# Reading a Minibinder Interface on Polyferredoxin, One Swap at a Time

The target is polyferredoxin from Lactobacillus, possibly just one domain of it.

Target sequence: MIKYNPGSYSATAKGMSGEIKVDLTVDETAIKDMNVDVSGESIMFGKMAGPHLKDEILAKQSPDVDAITGATTTSKAVIEATKEALNQAKK

Starting binder, a 66-residue minibinder: SSSSSSSSASTARFLRMPLDYLEKSPNPKKRRLAKKYRRRLERGNPEEVLRALKEEYYKVEEELKQ

Structure prediction before any mutation:
């Protein structure tokens, strides 16, 4: 079943200290690659939440992953931006 | 009663990143934090450990700026 229009998509959401940017590369059925830009976060725990959530989302093939308790604001921003980028990929 | 098992597991996995970072730091206070909180994570609630580590880490960072 085709889920996505293949291509690269991006979205942003407000994090703790700055904006979070998510870039997705999808094919017709799956997320092939993902980049999470947390450089706008000024604290270590926010900066580390991005790579962690990237791994979780790619493994699950879904933005519906748990927020990290100590980085809830950053986690929700990553999840929201991922959902938005995926919505762009869907028709 | 304990109802949030999935959240605790995710927090424990995440904690490996900041703990590893602190363990490799040239600053002995940061290395001490890593050792302390690795031990507490083995016996304690990951969410409490993360909250305490975050609070103590910021105090160490503030001291270093002085």
């Amino acid at each position: 079943m085709i889920k996505y229009n293949p291509g690269s998509y991006s979205a942003t959401a407000k994090g703790m200290s700055g904006e979070i940017k998510v870039d997705l590369t999808v094919d017709e059925t799956a997320i092939k690659d993902m980049n999470v830009d947390v450089s706008g976060e000024s604290i270590m725990f926010g900066k580390m939440a991005g790579p962690h959530l990237k791994d979780e989302i790619l493994a699950k093939q879904s933005p519906d992953v748990d927020a990290i308790t100590g980085a809830t604001t950053t986690s929700k921003a990553v999840i929201e931006a991922t959902k938005e980028a995926l919505n762009q990929a869907k028709k | 009663s304990s109802s949030s098992s999935s959240s605790s597991a995710s927090t424990a996995r995440f904690l490996r990143m900041p703990l590893d970072y602190l363990e490799k730091s040239p600053n002995p206070k940061k290395r001490r934090l890593a050792k302390k909180y690795r031990r507490r994570l083995e016996r304690g609630n990951p969410e409490e450990v993360l909250r305490a580590l975050k609070e103590e880490y910021y105090k160490v960072e503030e001291e270093l700026k002085q």

Every structure and every binding effect described here is computed; nothing has been measured.

## Trial 1: M17→R

M17→R, binder against the target: a predicted improvement on the parent sequence. Position 17 sits in the binder's first helix, where the methionine rests against the target's M48 and H52. The arginine keeps both of those contacts, adds P51, and forms a salt bridge with the target's D55. Elsewhere, the binder's L50 lets go of the target's G70. This is a single swap, so the predicted gain belongs to it, and the likely reason is the new pairing of opposite charges. R17 is carried forward into the parent sequence.

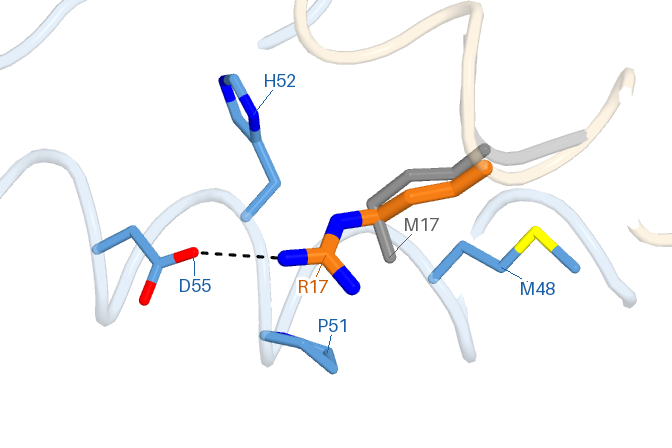
M17→R beside target residues M48, P51, H52 and D55, with the old side chain gray, the new one orange and the target blue. These views use one predicted model apiece and draw its polar contacts as dashes; the text follows the consensus of the predictions, so the two can differ.

## Trial 2: F14→I/Y57→I/Y58→F

In the F14→I/Y57→I/Y58→F variant, the predicted bond with the target is far weaker than in the parent sequence. In the parent, F14 on helix 1 lies against the target's F45, M48, H52 and I68. On helix 3, Y57 covers M44 and F45, and Y58 touches I43. The model gives no dependable placement for any of the three new side chains. Two of the swaps trade an aromatic ring for a smaller, branched isoleucine, which probably covers the target less well. The three effects can't be separated, and the parent stays as it was.

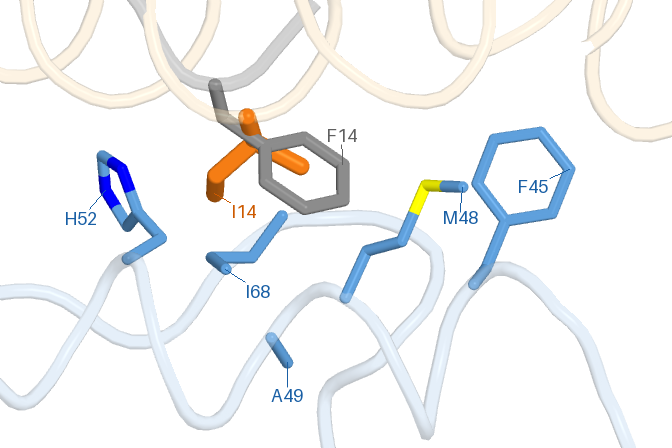
F14→I, laid onto the earlier design's pose, near target residues F45, M48, A49, H52 and I68.

## Trial 3: S10→V/L22→F/Y57→V

The effect of S10→V/L22→F/Y57→V on binding, judged against the parent sequence, is a large predicted reduction. S10, on helix 1, starts with a hydrogen bond to the target's H52, and Y57 packs against M44 and F45. L22, near the end of helix 1, has no lasting contact with the target. None of the replacements settles into a reliable position. Valine's side chain cannot hydrogen-bond, so the link to H52 is probably lost, though the fall can't be pinned on that swap alone. The parent is unchanged.

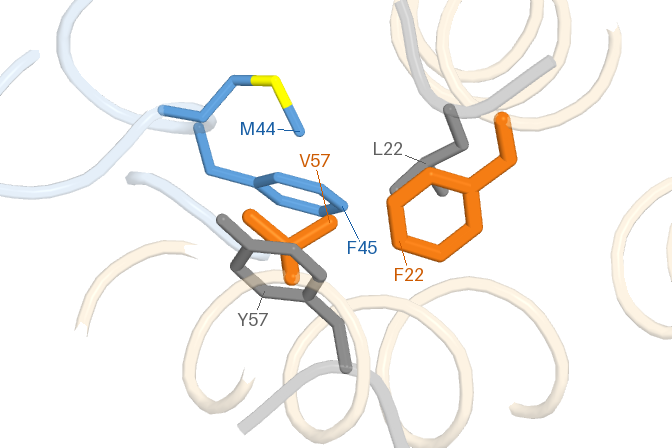
Y57→V and L22→F, shown with target residues M44 and F45.

## Trial 4: F14→H/L22→F/L50→F

Probably, F14→H/L22→F/L50→F leaves the binder gripping the target much less tightly. F14 again gives up its place against the target's F45, M48, H52 and I68. L50, on helix 3, had been packing on F45 and T69, while L22 had no steady contact to lose. The new side chains have no trustworthy positions. Histidine is aromatic too, but more polar than phenylalanine, which may suit this largely nonpolar patch poorly. With three swaps made together, that remains a suggestion, and the parent sequence stands.

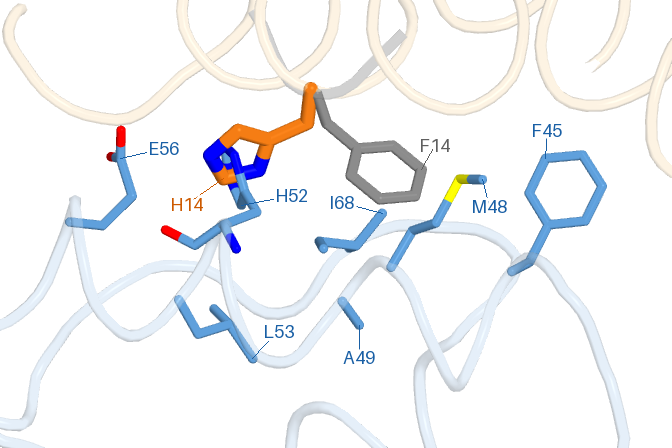
F14→H, laid onto the earlier design's pose, with target residues F45, M48, A49, H52, L53, E56 and I68.

## Trial 5: R17→I/Y58→M

R17→I/Y58→M, binder against the target: a predicted regression from the parent sequence. R17 holds the salt bridge to the target's D55 and also rests on M48, P51 and H52. Y58, on helix 3, packs on I43. Neither new side chain can be placed with confidence. Isoleucine carries no charge, so it cannot pair with D55, and that is a likely part of the loss. What Y58→M contributes is unknown. Neither swap is kept.

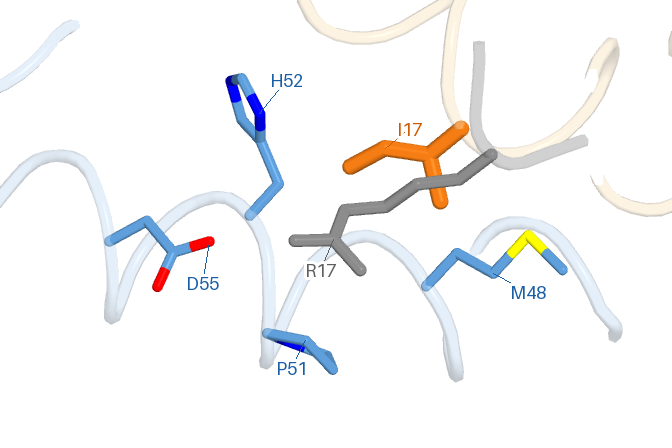
R17→I facing target residues M48, P51, H52 and D55.

## Trial 6: R13→V/R17→L

In the R13→V/R17→L variant, the predicted bond with the target is weaker than in the parent sequence. These two arginines lie one helical turn apart on helix 1, and each has an acidic partner on the target: R13 pairs with E56, and R17 with D55. The modelled positions of the valine and leucine are too uncertain to read. Both are uncharged, so neither salt bridge can survive, which probably accounts for much of the drop. The trial doesn't show which arginine matters more. The parent keeps both.

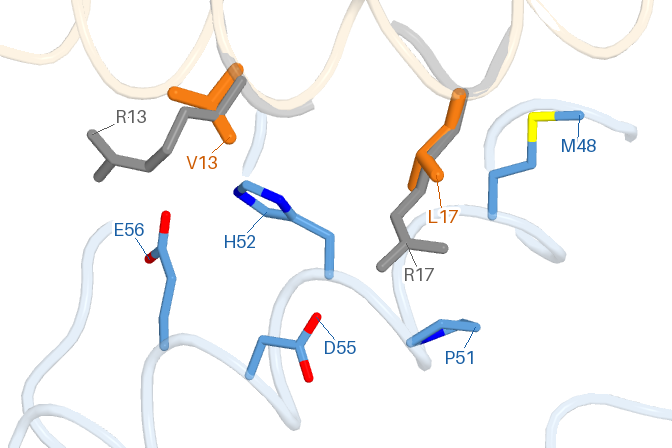
R17→L and R13→V near target residues M48, P51, H52, D55 and E56.

## Trial 7: S7→D/F14→Y/L53→A

The effect of S7→D/F14→Y/L53→A on binding, judged against the parent sequence, is a predicted reduction. Y14 keeps the phenylalanine's contacts, adds A49, and hydrogen-bonds to the backbone of the target's F45. On helix 3, A53 now only grazes F45, where the leucine had packed. Near the start of helix 1, S7 had sat lightly by the target's D66, and the aspartate replacing it puts a second negative charge there. Repulsion between the two is a plausible cause, but the short alanine may also contribute. The parent sequence does not change.

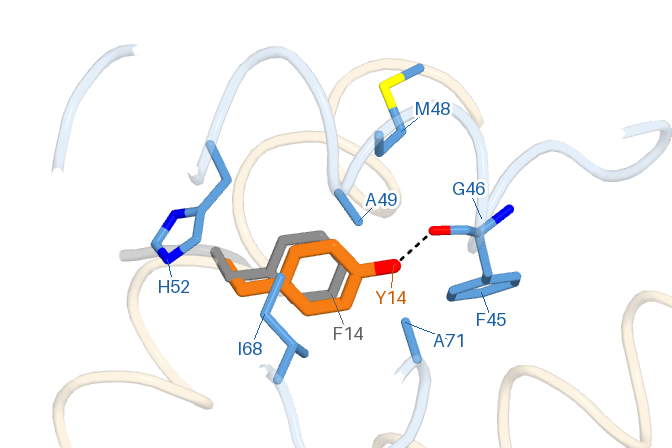
F14→Y among target residues F45, G46, M48, A49, H52, I68 and A71.

## Trial 8: S6→P/L50→M

Probably, S6→P/L50→M leaves the binder holding the target more tightly. P6, at the start of helix 1, makes only light contact with the target's D66, A67 and T69, where the serine had lightly met D66. M50 keeps the leucine's packing on F45 and T69 and reaches I68 as well. There are costs: S10 loses its hydrogen bond to H52, and Y57 trades F45 for I43. Methionine's long, flexible chain may follow the target's loop better than leucine does, but the two swaps aren't tested apart. P6 and M50 both join the parent.

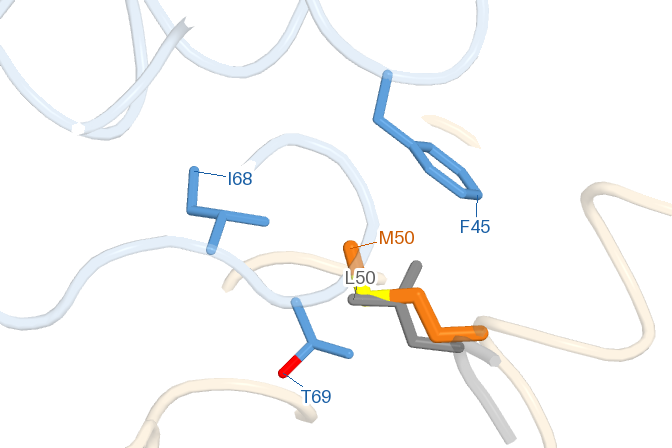
L50→M against target residues F45, I68 and T69.

## Trial 9: S10→Y/P18→Y/M50→H

S10→Y/P18→Y/M50→H, binder against the target: a large predicted regression from the parent sequence. S10 had been lightly touching the target's H52 and D66. P18, in the middle of helix 1, packed on M44, F45 and M48, and M50 on F45, I68 and T69. The model can't fix a position for any of the replacements. Two small or compact residues become bulky tyrosines, and crowding is a reasonable suspicion, though nothing here isolates it. All three swaps are dropped.

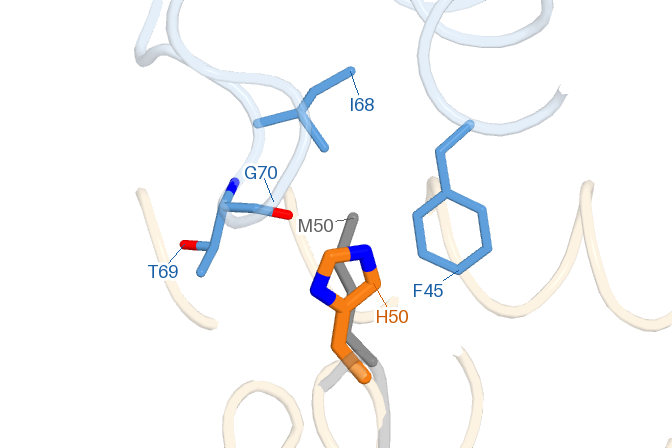
M50→H near target residues F45, I68, T69 and G70.

## Trial 10: S7→A/S10→N/P18→V

In the S7→A/S10→N/P18→V variant, the predicted bond with the target is stronger than in the parent sequence. A7 packs on the target's D66, which the serine had only brushed. N10 hydrogen-bonds to H52 and to the backbone of D66. V18 keeps the proline's contacts with M44, F45 and M48. Nearby, T11 gains a hydrogen bond to the backbone of T69, while M50 loses I68. The polar links made by N10 are the clearest new feature and may explain the gain, but the three swaps arrive together. All three are carried forward.

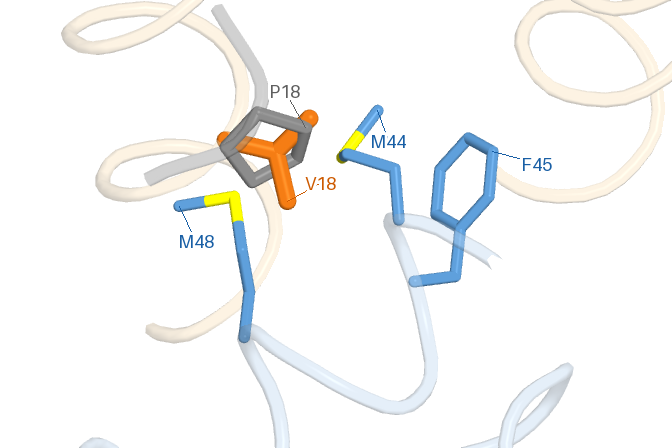
P18→V beside target residues M44, F45 and M48.

## Trial 11: N10→R/F14→I

The effect of N10→R/F14→I on binding, judged against the parent sequence, is a large predicted reduction. N10 had been hydrogen-bonding to the target's H52 and to the backbone of D66, and F14 had been covering F45, M48, A49, H52 and I68. Neither new side chain has a dependable position. Arginine's positive charge might seem welcome near D66, so charge alone doesn't explain the result. The smaller, non-aromatic isoleucine probably fills F14's place poorly. The parent keeps N10 and F14.

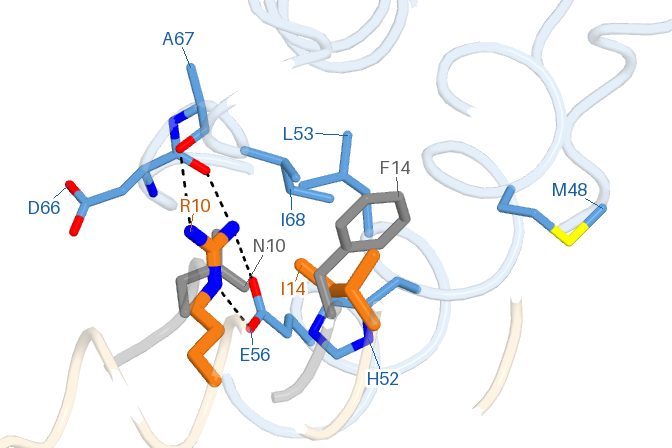
N10→R and F14→I with target residues M48, H52, L53, E56, D66, A67 and I68.

## Trial 12: T11→L/F14→Q/E47→Y

Probably, T11→L/F14→Q/E47→Y leaves the binder holding the target far less tightly. T11, on helix 1, and E47, on helix 3, both pack on the target's T69, and T11 also hydrogen-bonds to that residue's backbone. F14 has its usual broad contact with F45, M48, A49, H52 and I68. The replacements are not placed reliably. Glutamine puts a polar amide where an aromatic ring had met mostly nonpolar neighbors, a likely source of trouble. The other two swaps may add to it. The parent sequence stays.

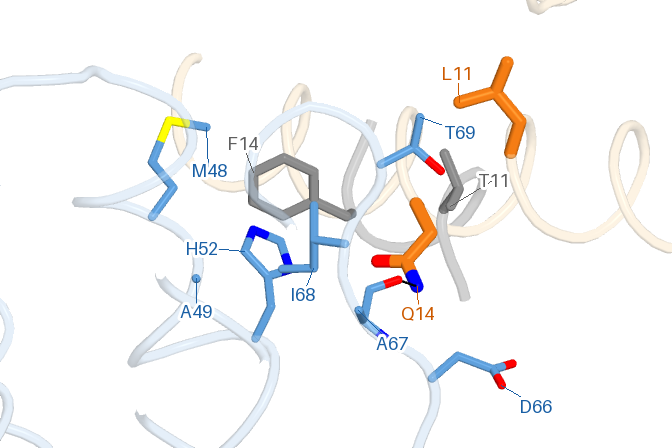
F14→Q and T11→L near target residues M48, A49, H52, D66, A67, I68 and T69.

## Trial 13: E47→A/L53→F/Y57→H

E47→A/L53→F/Y57→H, binder against the target: no real change predicted from the parent sequence. All three positions are on helix 3. A47 still packs on the target's T69, and F53 still packs on F45. H57 holds M44 but loses F45, and the binder's V18 and Y58 lose F45 too. Small gains and losses may be cancelling out, but the contacts can't show which swap does what. With no predicted advantage, none of the three is adopted.

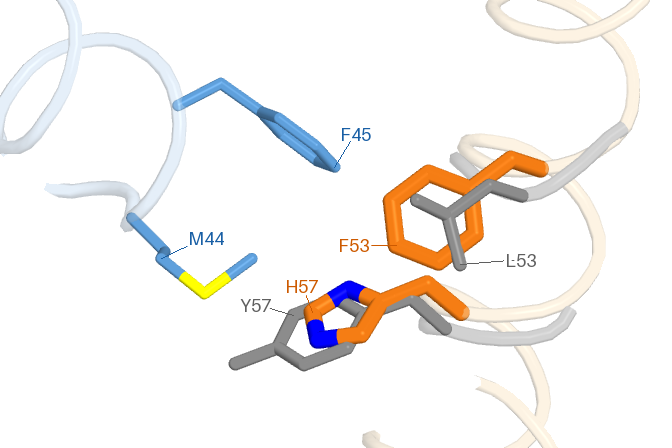
Y57→H and L53→F around target residues M44 and F45.

## Trial 14: S2→P/S8→A/L53→F

In the S2→P/S8→A/L53→F variant, the predicted bond with the target is stronger than in the parent sequence. Position 2 lies in the loop ahead of helix 1 and position 8 within that helix; neither makes steady contact with the target before or after. F53 packs on the target's F45, as the leucine did. Around it, E47 gains a hydrogen bond to T69 and R51 begins to pack there, while V18 loses F45 and M50 loses G70. A larger aromatic side chain against F45 may help, but the contacts don't settle the matter. P2, A8 and F53 all enter the parent.

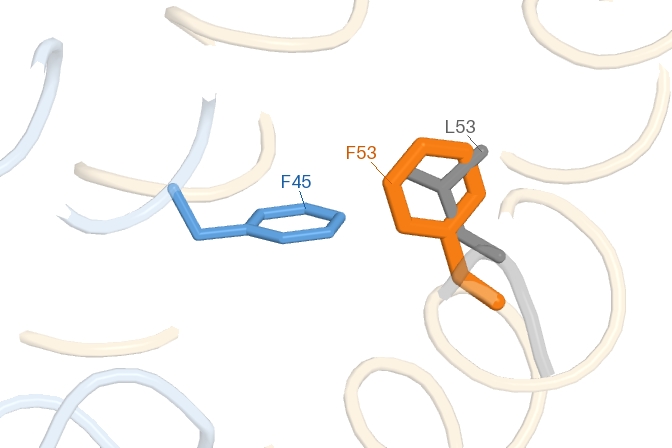
L53→F facing target residue F45.

## Trial 15: R51→N

The effect of R51→N on binding, judged against the parent sequence, is predicted to be neutral. R51, on helix 3, packs on the target's T69, and the shorter asparagine only grazes it. As the sole swap, this is a clean test: the arginine's contact with T69 appears to add little to the predicted strength. The parent sequence keeps R51.

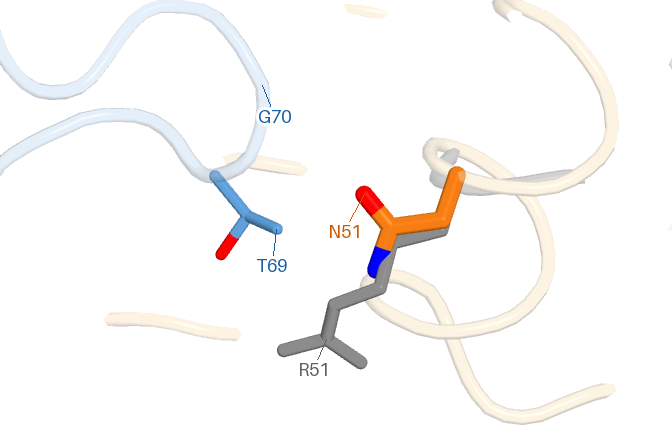
R51→N near target residues T69 and G70.

## Trial 16: A7→H/N10→F/R17→Q

Probably, A7→H/N10→F/R17→Q leaves the binder holding the target much less tightly. H7 does gain hydrogen bonds to the target's D66 and T69. F10 packs on H52, E56, D66 and I68 but gives up both of the asparagine's hydrogen bonds. Q17 hydrogen-bonds to H52 yet loses the salt bridge with D55, and T11 and R51 both come away from T69. Glutamine is uncharged, so the missing ion pair is a likely contributor, though not a proven one. None of these swaps is kept.

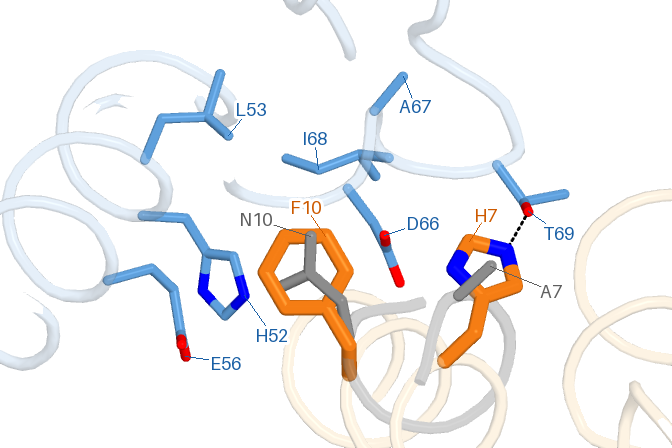
N10→F and A7→H among target residues H52, L53, E56, D66, A67, I68 and T69.

## Trial 17: F14→K/E47→S/K54→R

F14→K/E47→S/K54→R, binder against the target: a large predicted regression from the parent sequence. E47 had been hydrogen-bonding to the target's T69. K54, also on helix 3, had packed on F45 and G70 and hydrogen-bonded to the backbone of G70. The new side chains can't be positioned with confidence. At position 14, a charged lysine replaces the ring that met F45, M48, A49, H52 and I68, and a charge probably sits badly in that mostly nonpolar setting. The shares of the other two swaps are unknown. The parent is unchanged.

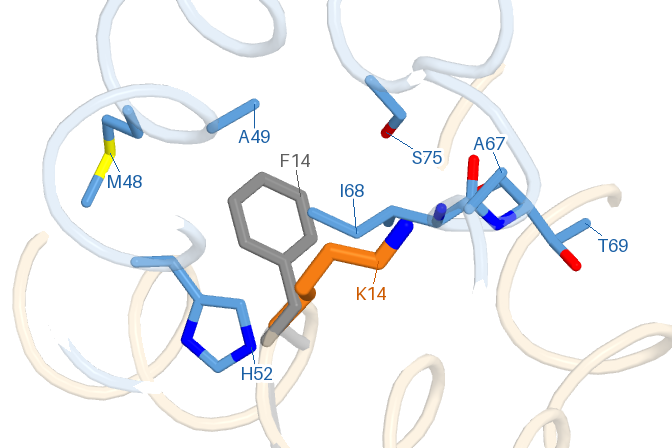
F14→K, laid onto the earlier design's pose, with target residues M48, A49, H52, A67, I68, T69 and S75.

## Trial 18: N10→S/V18→Y/L22→M

In the N10→S/V18→Y/L22→M variant, the predicted bond with the target is far weaker than in the parent sequence. N10 had linked to the target's H52 and to the backbone of D66, V18 had packed on M48, and L22 had barely reached M44. No replacement has a reliable modelled position. Tyrosine is much larger than valine and may not fit the space at 18, but the trial can't separate that from the loss of N10. The parent keeps all three original residues.

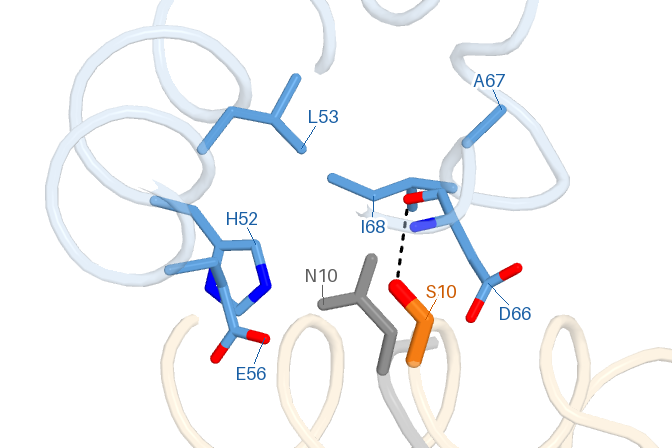
N10→S near target residues H52, L53, E56, D66, A67 and I68.

## Trial 19: F14→Y/V18→F/M50→N

The effect of F14→Y/V18→F/M50→N on binding, judged against the parent sequence, is a large predicted reduction. On paper, helix 1 looks richer: Y14 keeps every contact of the phenylalanine and hydrogen-bonds to the backbone of the target's F45, while F18 adds M44 and F45 to M48. On helix 3, N50 exchanges packing on F45 for a hydrogen bond to the backbone of T69. T11 loses T69, and K54 loses its packing on G70. Swapping nonpolar methionine for polar asparagine may be part of the cost, but the contacts don't fully explain so large a fall. The parent sequence stands.

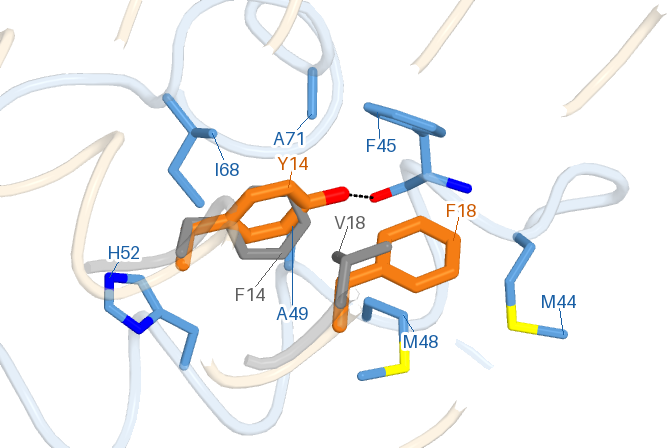
F14→Y and V18→F with target residues M44, F45, M48, A49, H52, I68 and A71.

## The best design

The best design is the parent sequence that emerges from trial 14. It differs from the start by S2→P, S6→P, S7→A, S8→A, S10→N, M17→R, P18→V, L50→M and L53→F, and its binding is predicted to be far stronger.

Best binder sequence: SPSSSPAAANTARFLRRVLDYLEKSPNPKKRRLAKKYRRRLERGNPEEVMRAFKEEYYKVEEELKQ

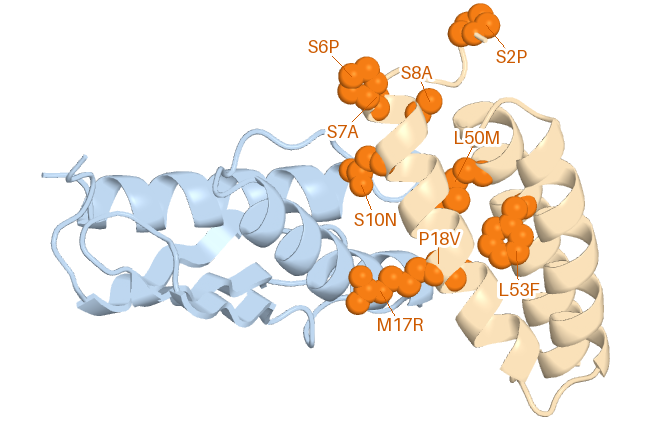
The whole complex, with the target in pale blue, the binder in pale orange, and the side chains that differ from the start as orange spheres.

## What this target wants from a binder

The predictions favor a binder that lays two helices against the target: helix 1 along the stretch from M44 to E56, and helix 3 over F45 and the loop at T69 and G70.

At the center is position 14, where they favor phenylalanine. Isoleucine, histidine, glutamine, lysine and tyrosine all appear only in variants predicted to be weaker, though always alongside other swaps. Even tyrosine, which keeps the contacts, never appears in a better one.

Position 17 has the firmest lesson, because M17→R was tried alone: a positive charge facing D55 is favored. Isoleucine, leucine and glutamine there all come with predicted losses. R13, opposite E56, probably follows the same logic. At position 7, a negative charge close to D66 is best avoided.

Position 10 seems to suit asparagine, which can hydrogen-bond to H52 and the D66 backbone. Position 18 seems to suit compact valine over the larger tyrosine or phenylalanine. On helix 3, the predictions lean toward methionine at 50 and a large nonpolar side chain at 53, against F45. Each of these rests on grouped swaps, so they are leanings rather than rules.

Some places look more forgiving. R51 can become asparagine with no predicted change, and histidine at 57 appears in a variant that holds level, though isoleucine and valine there appear only in much weaker ones. The broadest caution is that added contacts don't guarantee a better prediction: several variants gain hydrogen bonds or packing and still fall behind.